The target is a PEGA domain-containing protein from Myxococcota, and the sequence used here may represent a single domain of it.

Target sequence: MTGKLALASLLLTAACAGPARVRVQFAGAPPEALVTVDDRYIGKLGRLQKAGGIELPEGTHRVTVEAVGFFPHDQLVEVSAEAPPPPVQVELEAIPD

The site spans strands and adjoining loops. It combines the nonpolar side chains of Leu34, Tyr41 and Val68 with basic Lys44 and Arg47 and acidic Glu66 and Asp74. The binder is a nanobody of 116 residues, and both chains are numbered sequentially, without an antibody numbering scheme.

Starting nanobody: EVKLVESGGGLVQPGGSLRLSCAASGSTSGIVVRGWYRQTPGKQRDLVADIDSNGYIDYGDSVKGRFTISRDNTKNTVYLQMNSLKPEDTAVYYCYGLIRRAQRYWGQGTQVTVSS

Initially, the binder's CDR2 faces target Tyr41, Ile42, Lys44 and Arg47, its CDR1 touches Tyr41, and its CDR3 reaches Leu34 and Glu66. All structures and binding effects described here are computed and, however plausible, have not been measured. Each variant is made from, and compared with, the best design so far, called the working design.

## Variant 1: position 104

R104E raises computed binding and becomes the working design. In CDR3, Arg104 only grazes target Val68, whereas the glutamate rests against it. Binder Val32 also gains contact with target Leu34, Ala102 with Ala67, and Arg100 hydrogen-bonds to the backbone of Asp39. The benefit may therefore reflect a better overall fit more than the new charge.

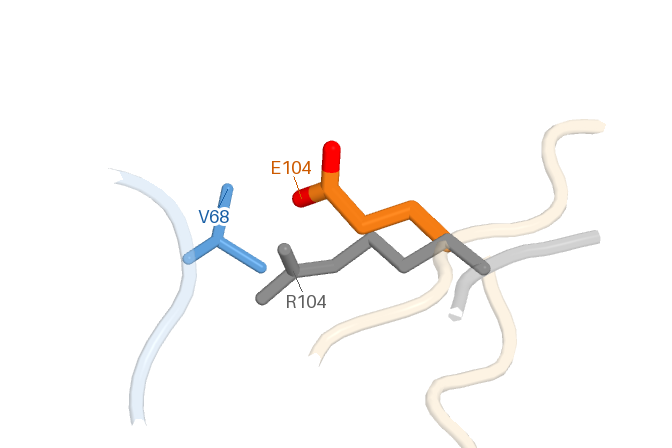
R104E beside target Val68, with the old side chain gray, the new one orange and target residues blue. These views use one predicted model apiece and draw its polar contacts as dashes; a bond that most other predictions lack is treated as absent in the text.

## Variant 2: positions 58 and 98

With D58F/L98F, computed binding goes up, and both substitutions are carried forward. In CDR2, position 58 trades salt bridges with target Lys44 and Arg47 for packing on Pro31 and Glu32. In CDR3, Phe98 keeps the leucine's contact with target Leu34 and extends to Glu66. The pose shifts, bringing binder Val33 onto Leu34 and Tyr41 and framework Tyr37 onto Val68, while some CDR3 hydrogen bonds disappear. Broader packing plausibly outweighs these losses, although neither ring can be credited alone.

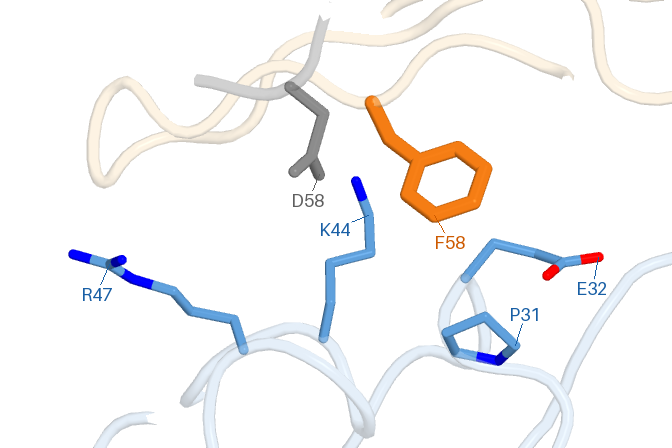
D58F with target Pro31, Glu32, Lys44 and Arg47.

## Variant 3: position 104

E104R leaves computed binding about level, and the working design keeps Glu104. The glutamate lies near the like charge of target Glu66, whereas arginine forms a salt bridge with it and packs on Val68. Changes elsewhere may cancel this apparent advantage: binder Asp52 gains a salt bridge to target Lys44, but Arg101 loses one to Asp74, and Asn54 loses its hydrogen bond to Ile42.

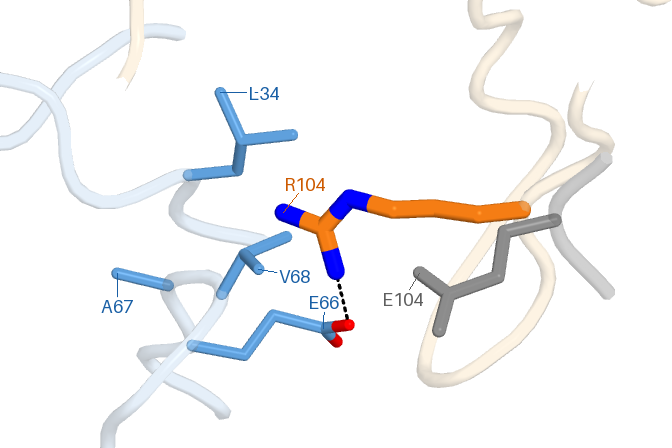
E104R with target Leu34, Glu66, Ala67 and Val68.

## Variant 4: positions 33, 56 and 98

Computed binding drops sharply with V33I/Y56Q/F98M. No reliable placement is obtained, so only the old contacts can be read. Binder Val33 and Phe98 both lie on target Leu34, and Tyr56 lies against Lys44 and Arg47. Enlarging the valine while removing both rings may spoil a close fit.

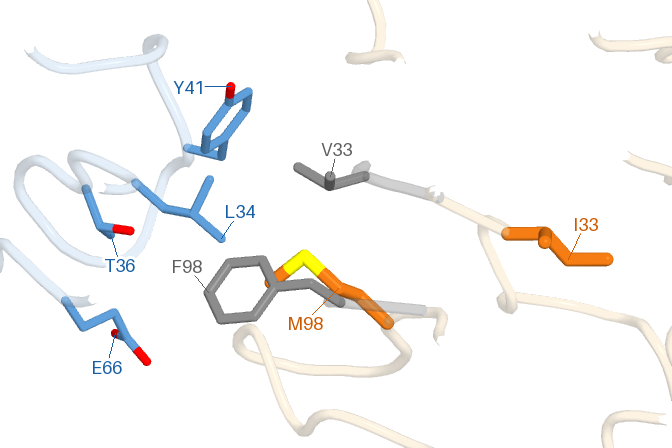
F98M and V33I, laid onto the earlier pose, near target Leu34, Tyr41 and Glu66.

## Variant 5: positions 50, 58 and 96

D50G/F58D/Y96F sends computed binding far down and leaves the pose uncertain. Glycine cannot make the salt bridge from binder Asp50 to target Lys44, and aspartate removes the ring that covers Pro31 and Glu32. Binder Tyr96, which contacts target Val68, loses only its hydroxyl. The individual costs cannot be separated.

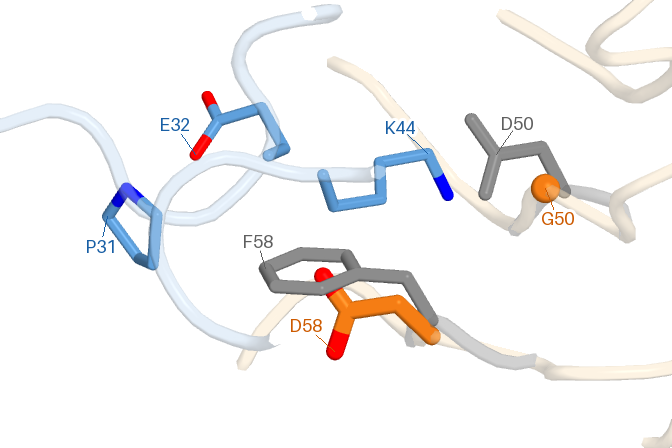
F58D and D50G, laid onto the earlier pose, near target Pro31, Glu32 and Lys44.

## Variant 6: positions 56, 58 and 98

For Y56D/F58D/F98L, computed binding goes down. Binder Asp56 forms a salt bridge with target Arg47, where tyrosine offered packing, and Asp58 pairs with Lys44 and Arg47. However, Leu98 no longer reaches target Glu66, and the pose shifts, pulling binder Val33 off Leu34 and Tyr41 and binder Tyr37 off Val68. The added charge pairs apparently do not repay the lost packing.

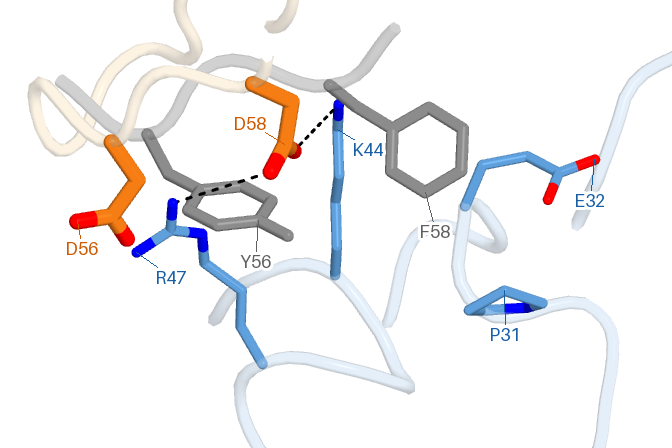
F58D and Y56D with target Pro31, Glu32, Lys44 and Arg47.

## Variant 7: position 32

V32Y alone produces a large fall in computed binding. This CDR1 residue packs on target Tyr41 as either valine or tyrosine, and CDR3 even gains contacts with target Thr64 and Glu66. The contacts do not explain the result, though the larger ring may be hard to accommodate.

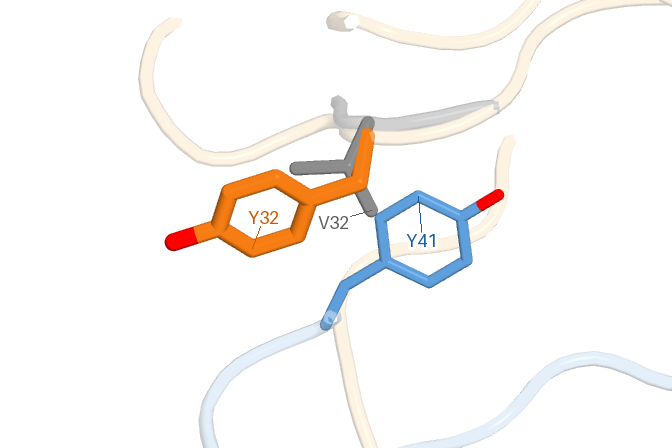
V32Y beside target Tyr41.

## Variant 8: positions 52, 54 and 101

Computed binding goes down steeply with D52L/N54Q/R101Q. The model cannot place this variant with confidence. In the working design, binder Asp52 hydrogen-bonds to target Tyr41, Asn54 hydrogen-bonds to the Ile42 backbone, and Arg101 pairs with Asp74. Leucine has no polar group, glutamine is longer than asparagine, and position 101 loses its charge, so any of these could contribute.

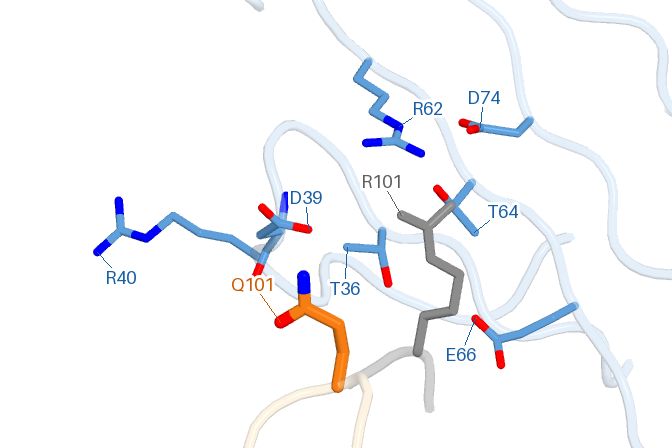
R101Q, laid onto the earlier pose, near target Arg62, Thr64, Glu66 and Asp74.

## Variant 9: positions 33, 58 and 96

V33F/F58R/Y96F greatly lowers computed binding. With no dependable pose, the reasons are conjectural. Phenylalanine may be too bulky for the space binder Val33 occupies against target Leu34 and Tyr41, and Arg58 would bring positive charge near target Lys44 and Arg47. The change at binder position 96, beside target Val68, is chemically milder.

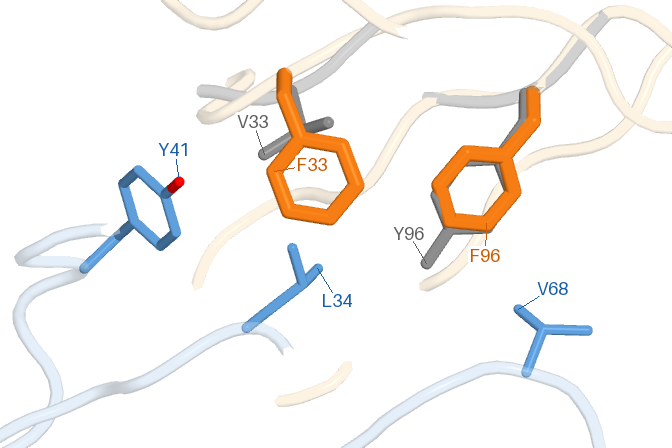
V33F and Y96F, laid onto the earlier pose, near target Leu34, Tyr41 and Val68.

## Variant 10: positions 56, 102 and 104

Y56D/A102R/E104R takes computed binding up, and all three enter the working design. Binder Asp56 retains the tyrosine's packing on target Arg47, adding a salt bridge to it and a backbone hydrogen bond with Lys44. Where Ala102 had no lasting contact, arginine pairs with target Asp74, lies on Pro72 and hydrogen-bonds to Glu66 through its backbone. Arg104 replaces likely repulsion from Glu66 with a salt bridge.

Each new charge thus meets an opposite one, here with both phenylalanines retained. Since E104R alone made little difference, the gain probably involves one or both of the other substitutions.

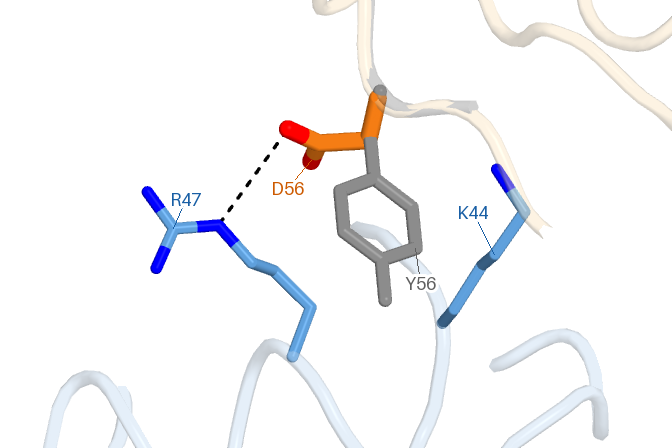
Y56D with target Lys44 and Arg47.

## Variant 11: positions 56 and 98

Under D56W/F98I, computed binding falls a long way, and no trustworthy pose emerges. Tryptophan cannot supply the salt bridge from binder Asp56 to target Arg47. The smaller, branched isoleucine may also fail to cover target Leu34, Tyr41 and Glu66 as Phe98 now does.

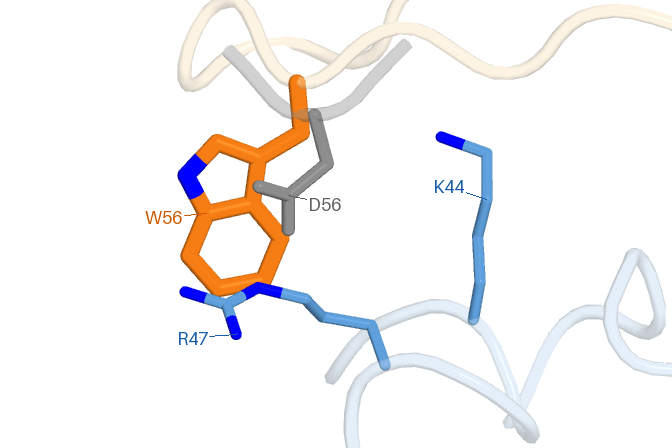
D56W, laid onto the earlier pose, near target Lys44 and Arg47.

## Variant 12: positions 56 and 58

D56N/F58D brings computed binding down. Neutral Asn56 still touches target Arg47 but loses the salt bridge and the backbone bond with Lys44. Asp58 pairs with both basic residues while giving up Pro31 and Glu32, and binder framework residues Gln44 and Leu47 lose packing on target Asp97 and Glu32, respectively. Moving the negative charge to position 58 seems a poor exchange for the ring.

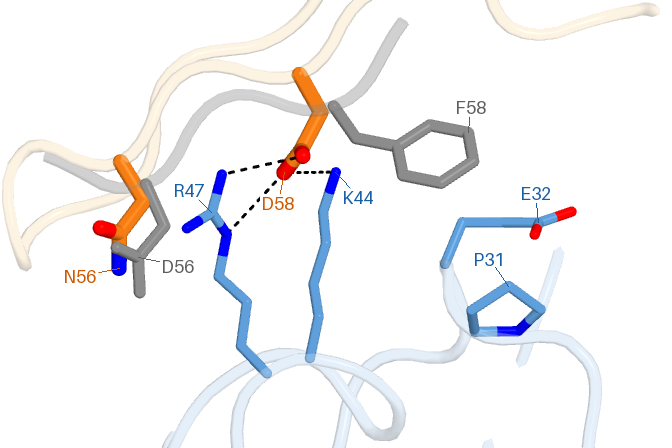
F58D and D56N with target Pro31, Glu32, Lys44 and Arg47.

## Variant 13: positions 57 and 104

Computed binding declines with I57W/R104K. Binder Ile57 hardly meets target Lys44, and Trp57 adds a hydrogen bond to Arg47 only through its backbone. Lys104 preserves the arginine's contacts with target Glu66 and Val68. Binder Phe98 loses contact with target Tyr41 while Tyr96 regains Val68, but these small changes offer no clear explanation.

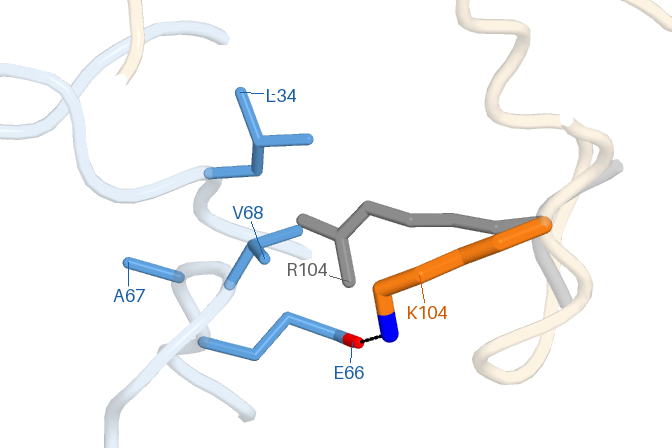
R104K with target Leu34, Glu66, Ala67 and Val68.

## Variant 14: position 33

The single substitution V33E cuts computed binding severely. Binder Val33 sits against target Leu34 and Tyr41, whereas glutamate keeps Leu34, loses Tyr41 and forms a salt bridge with Lys44. Placing a carboxylate in this nonpolar patch probably costs more, in lost hydration and packing, than the charge pair returns.

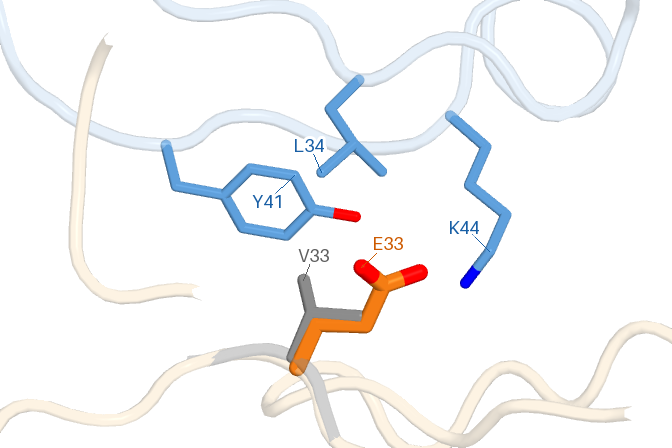
V33E with target Leu34, Tyr41 and Lys44.

## Variant 15: positions 57, 58 and 98

With I57K/F58D/F98L, computed binding is lower. Binder Lys57 gains a backbone hydrogen bond with target Arg47, and Asp58 exchanges packing for salt bridges to Lys44 and Arg47. Leu98 holds only target Leu34. As in variant 6, the pose shifts and binder Val33 and Tyr37 leave their nonpolar partners, suggesting that the phenylalanines together support this arrangement.

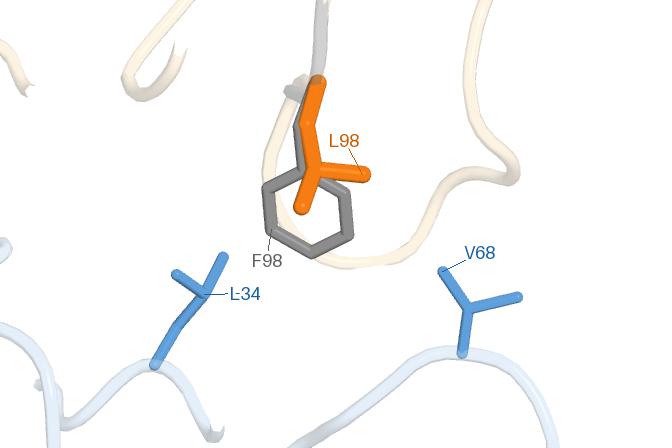
F98L near target Leu34 and Val68, with the old binder laid onto the new pose.

## Variant 16: positions 56 and 101

D56E/R101L drives computed binding down substantially. Binder Glu56 keeps the salt bridge to target Arg47 but not the backbone bond with Lys44. Arg101, despite its proximity to the like-charged target Arg62, had packed on Arg62 and Thr64 and paired with Asp74; leucine touches only Asp39. Losing that long, charged side chain is a plausible cause, though it is not tested alone.

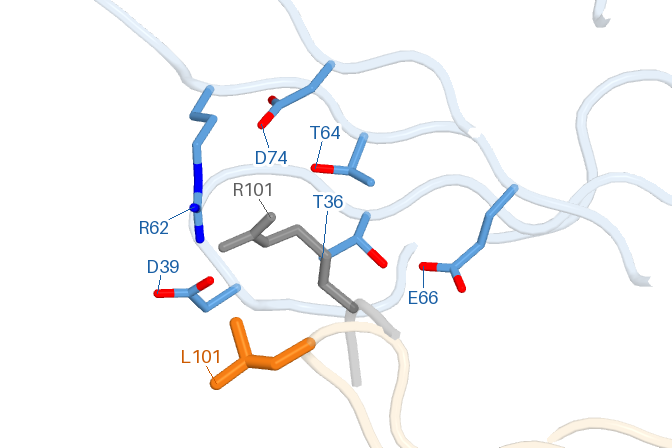
R101L with target Asp39, Arg62, Thr64 and Asp74.

## Variant 17: positions 56, 101 and 104

A large drop in computed binding follows D56M/R101N/R104L. These neutral replacements forfeit salt bridges to target Arg47, Asp74 and Glu66, respectively. Met56 still lies on Arg47, but Asn101 and Leu104 merely brush Asp39 and Val68. The binder also moves, separating its Val33 from target Leu34, which suggests that the charges help hold it in place.

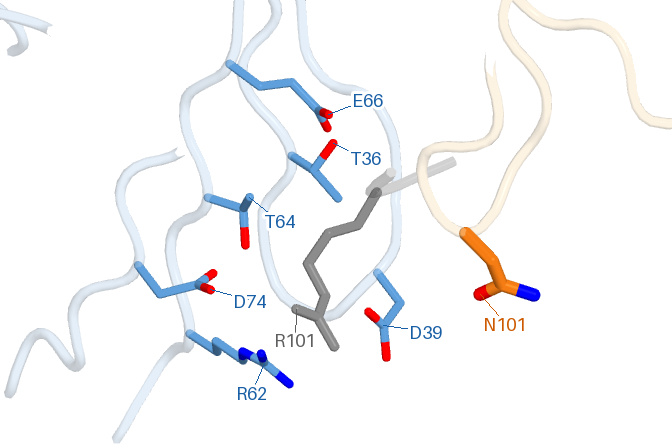
R101N with target Asp39, Arg62, Thr64 and Asp74.

## Variant 18: positions 33 and 104

V33P/R104Y pushes computed binding far lower, leaving the binder's placement unresolved. Proline restricts the backbone and removes its amide hydrogen, which could disturb CDR1 where Val33 meets target Leu34 and Tyr41. Tyrosine cannot replace the salt bridge from binder Arg104 to target Glu66.

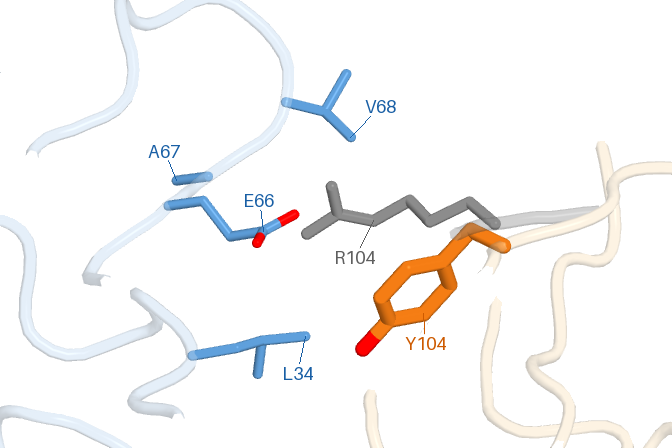
R104Y, laid onto the earlier pose, near target Leu34, Glu66, Ala67 and Val68.

## Variant 19: positions 32 and 100

Computed binding falls heavily with V32Y/R100Q. In a shifted pose, binder position 32 leaves target Tyr41 for Phe71, and Arg102 loses Pro72 and Asp74. Binder Arg100 only skimmed target Asp39, and glutamine makes no persistent contact. Given variant 7, the tyrosine is the likelier cause.

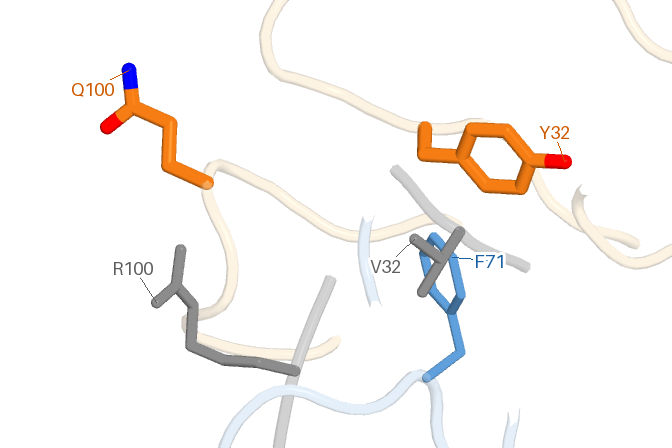
V32Y and R100Q near target Phe71, with the old binder laid onto the new pose.

## The final design

The best design overall is variant 10. It differs from the start by Y56D/D58F/L98F/A102R, with position 104 restored to arginine. Its computed binding is far higher than that of the starting nanobody, and its interface is predicted with confidence.

Final nanobody: EVKLVESGGGLVQPGGSLRLSCAASGSTSGIVVRGWYRQTPGKQRDLVADIDSNGDIFYGDSVKGRFTISRDNTKNTVYLQMNSLKPEDTAVYYCYGFIRRRQRYWGQGTQVTVSS

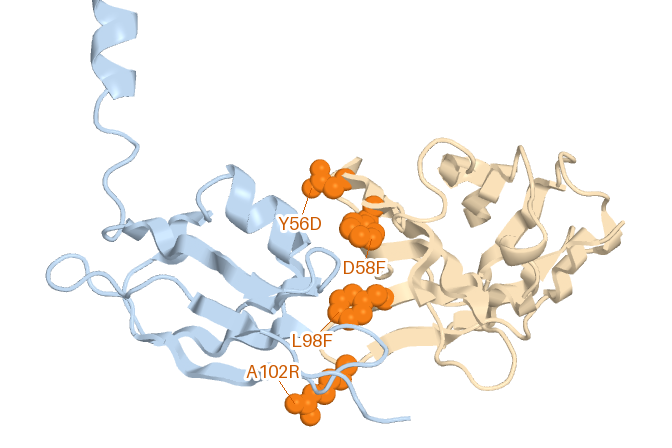
The whole final complex, with the target pale blue, the binder pale orange and side chains that differ from the start as orange spheres.

## What the target favors

The predictions favor close nonpolar packing flanked by complementary charges. Compact valines at binder positions 32 and 33 suit target Tyr41 and Leu34. Phenylalanines are favored as a pair, with position 98 covering target Leu34, Tyr41 and Glu66, and position 58 covering Pro31, Glu32 and Lys44. Binder framework residues Tyr37 and Trp106 extend the packing to target Val68.

Around this core, binder aspartates at 50, 52 and 56 match target Lys44 and Arg47, while Asn54 bonds to the backbone of Ile42. Binder arginines at 101 and 102 match target Asp74, and Arg104 meets Glu66, although glutamate at 104 fares comparably in an earlier background. Most of these preferences rest on combined substitutions.

The clearest things to avoid are tyrosine at binder position 32 and glutamate at 33, each of which sharply lowers computed binding on its own. The predictions also disfavor combinations that neutralize the charged contacts or exchange the aromatic packing for additional salt bridges.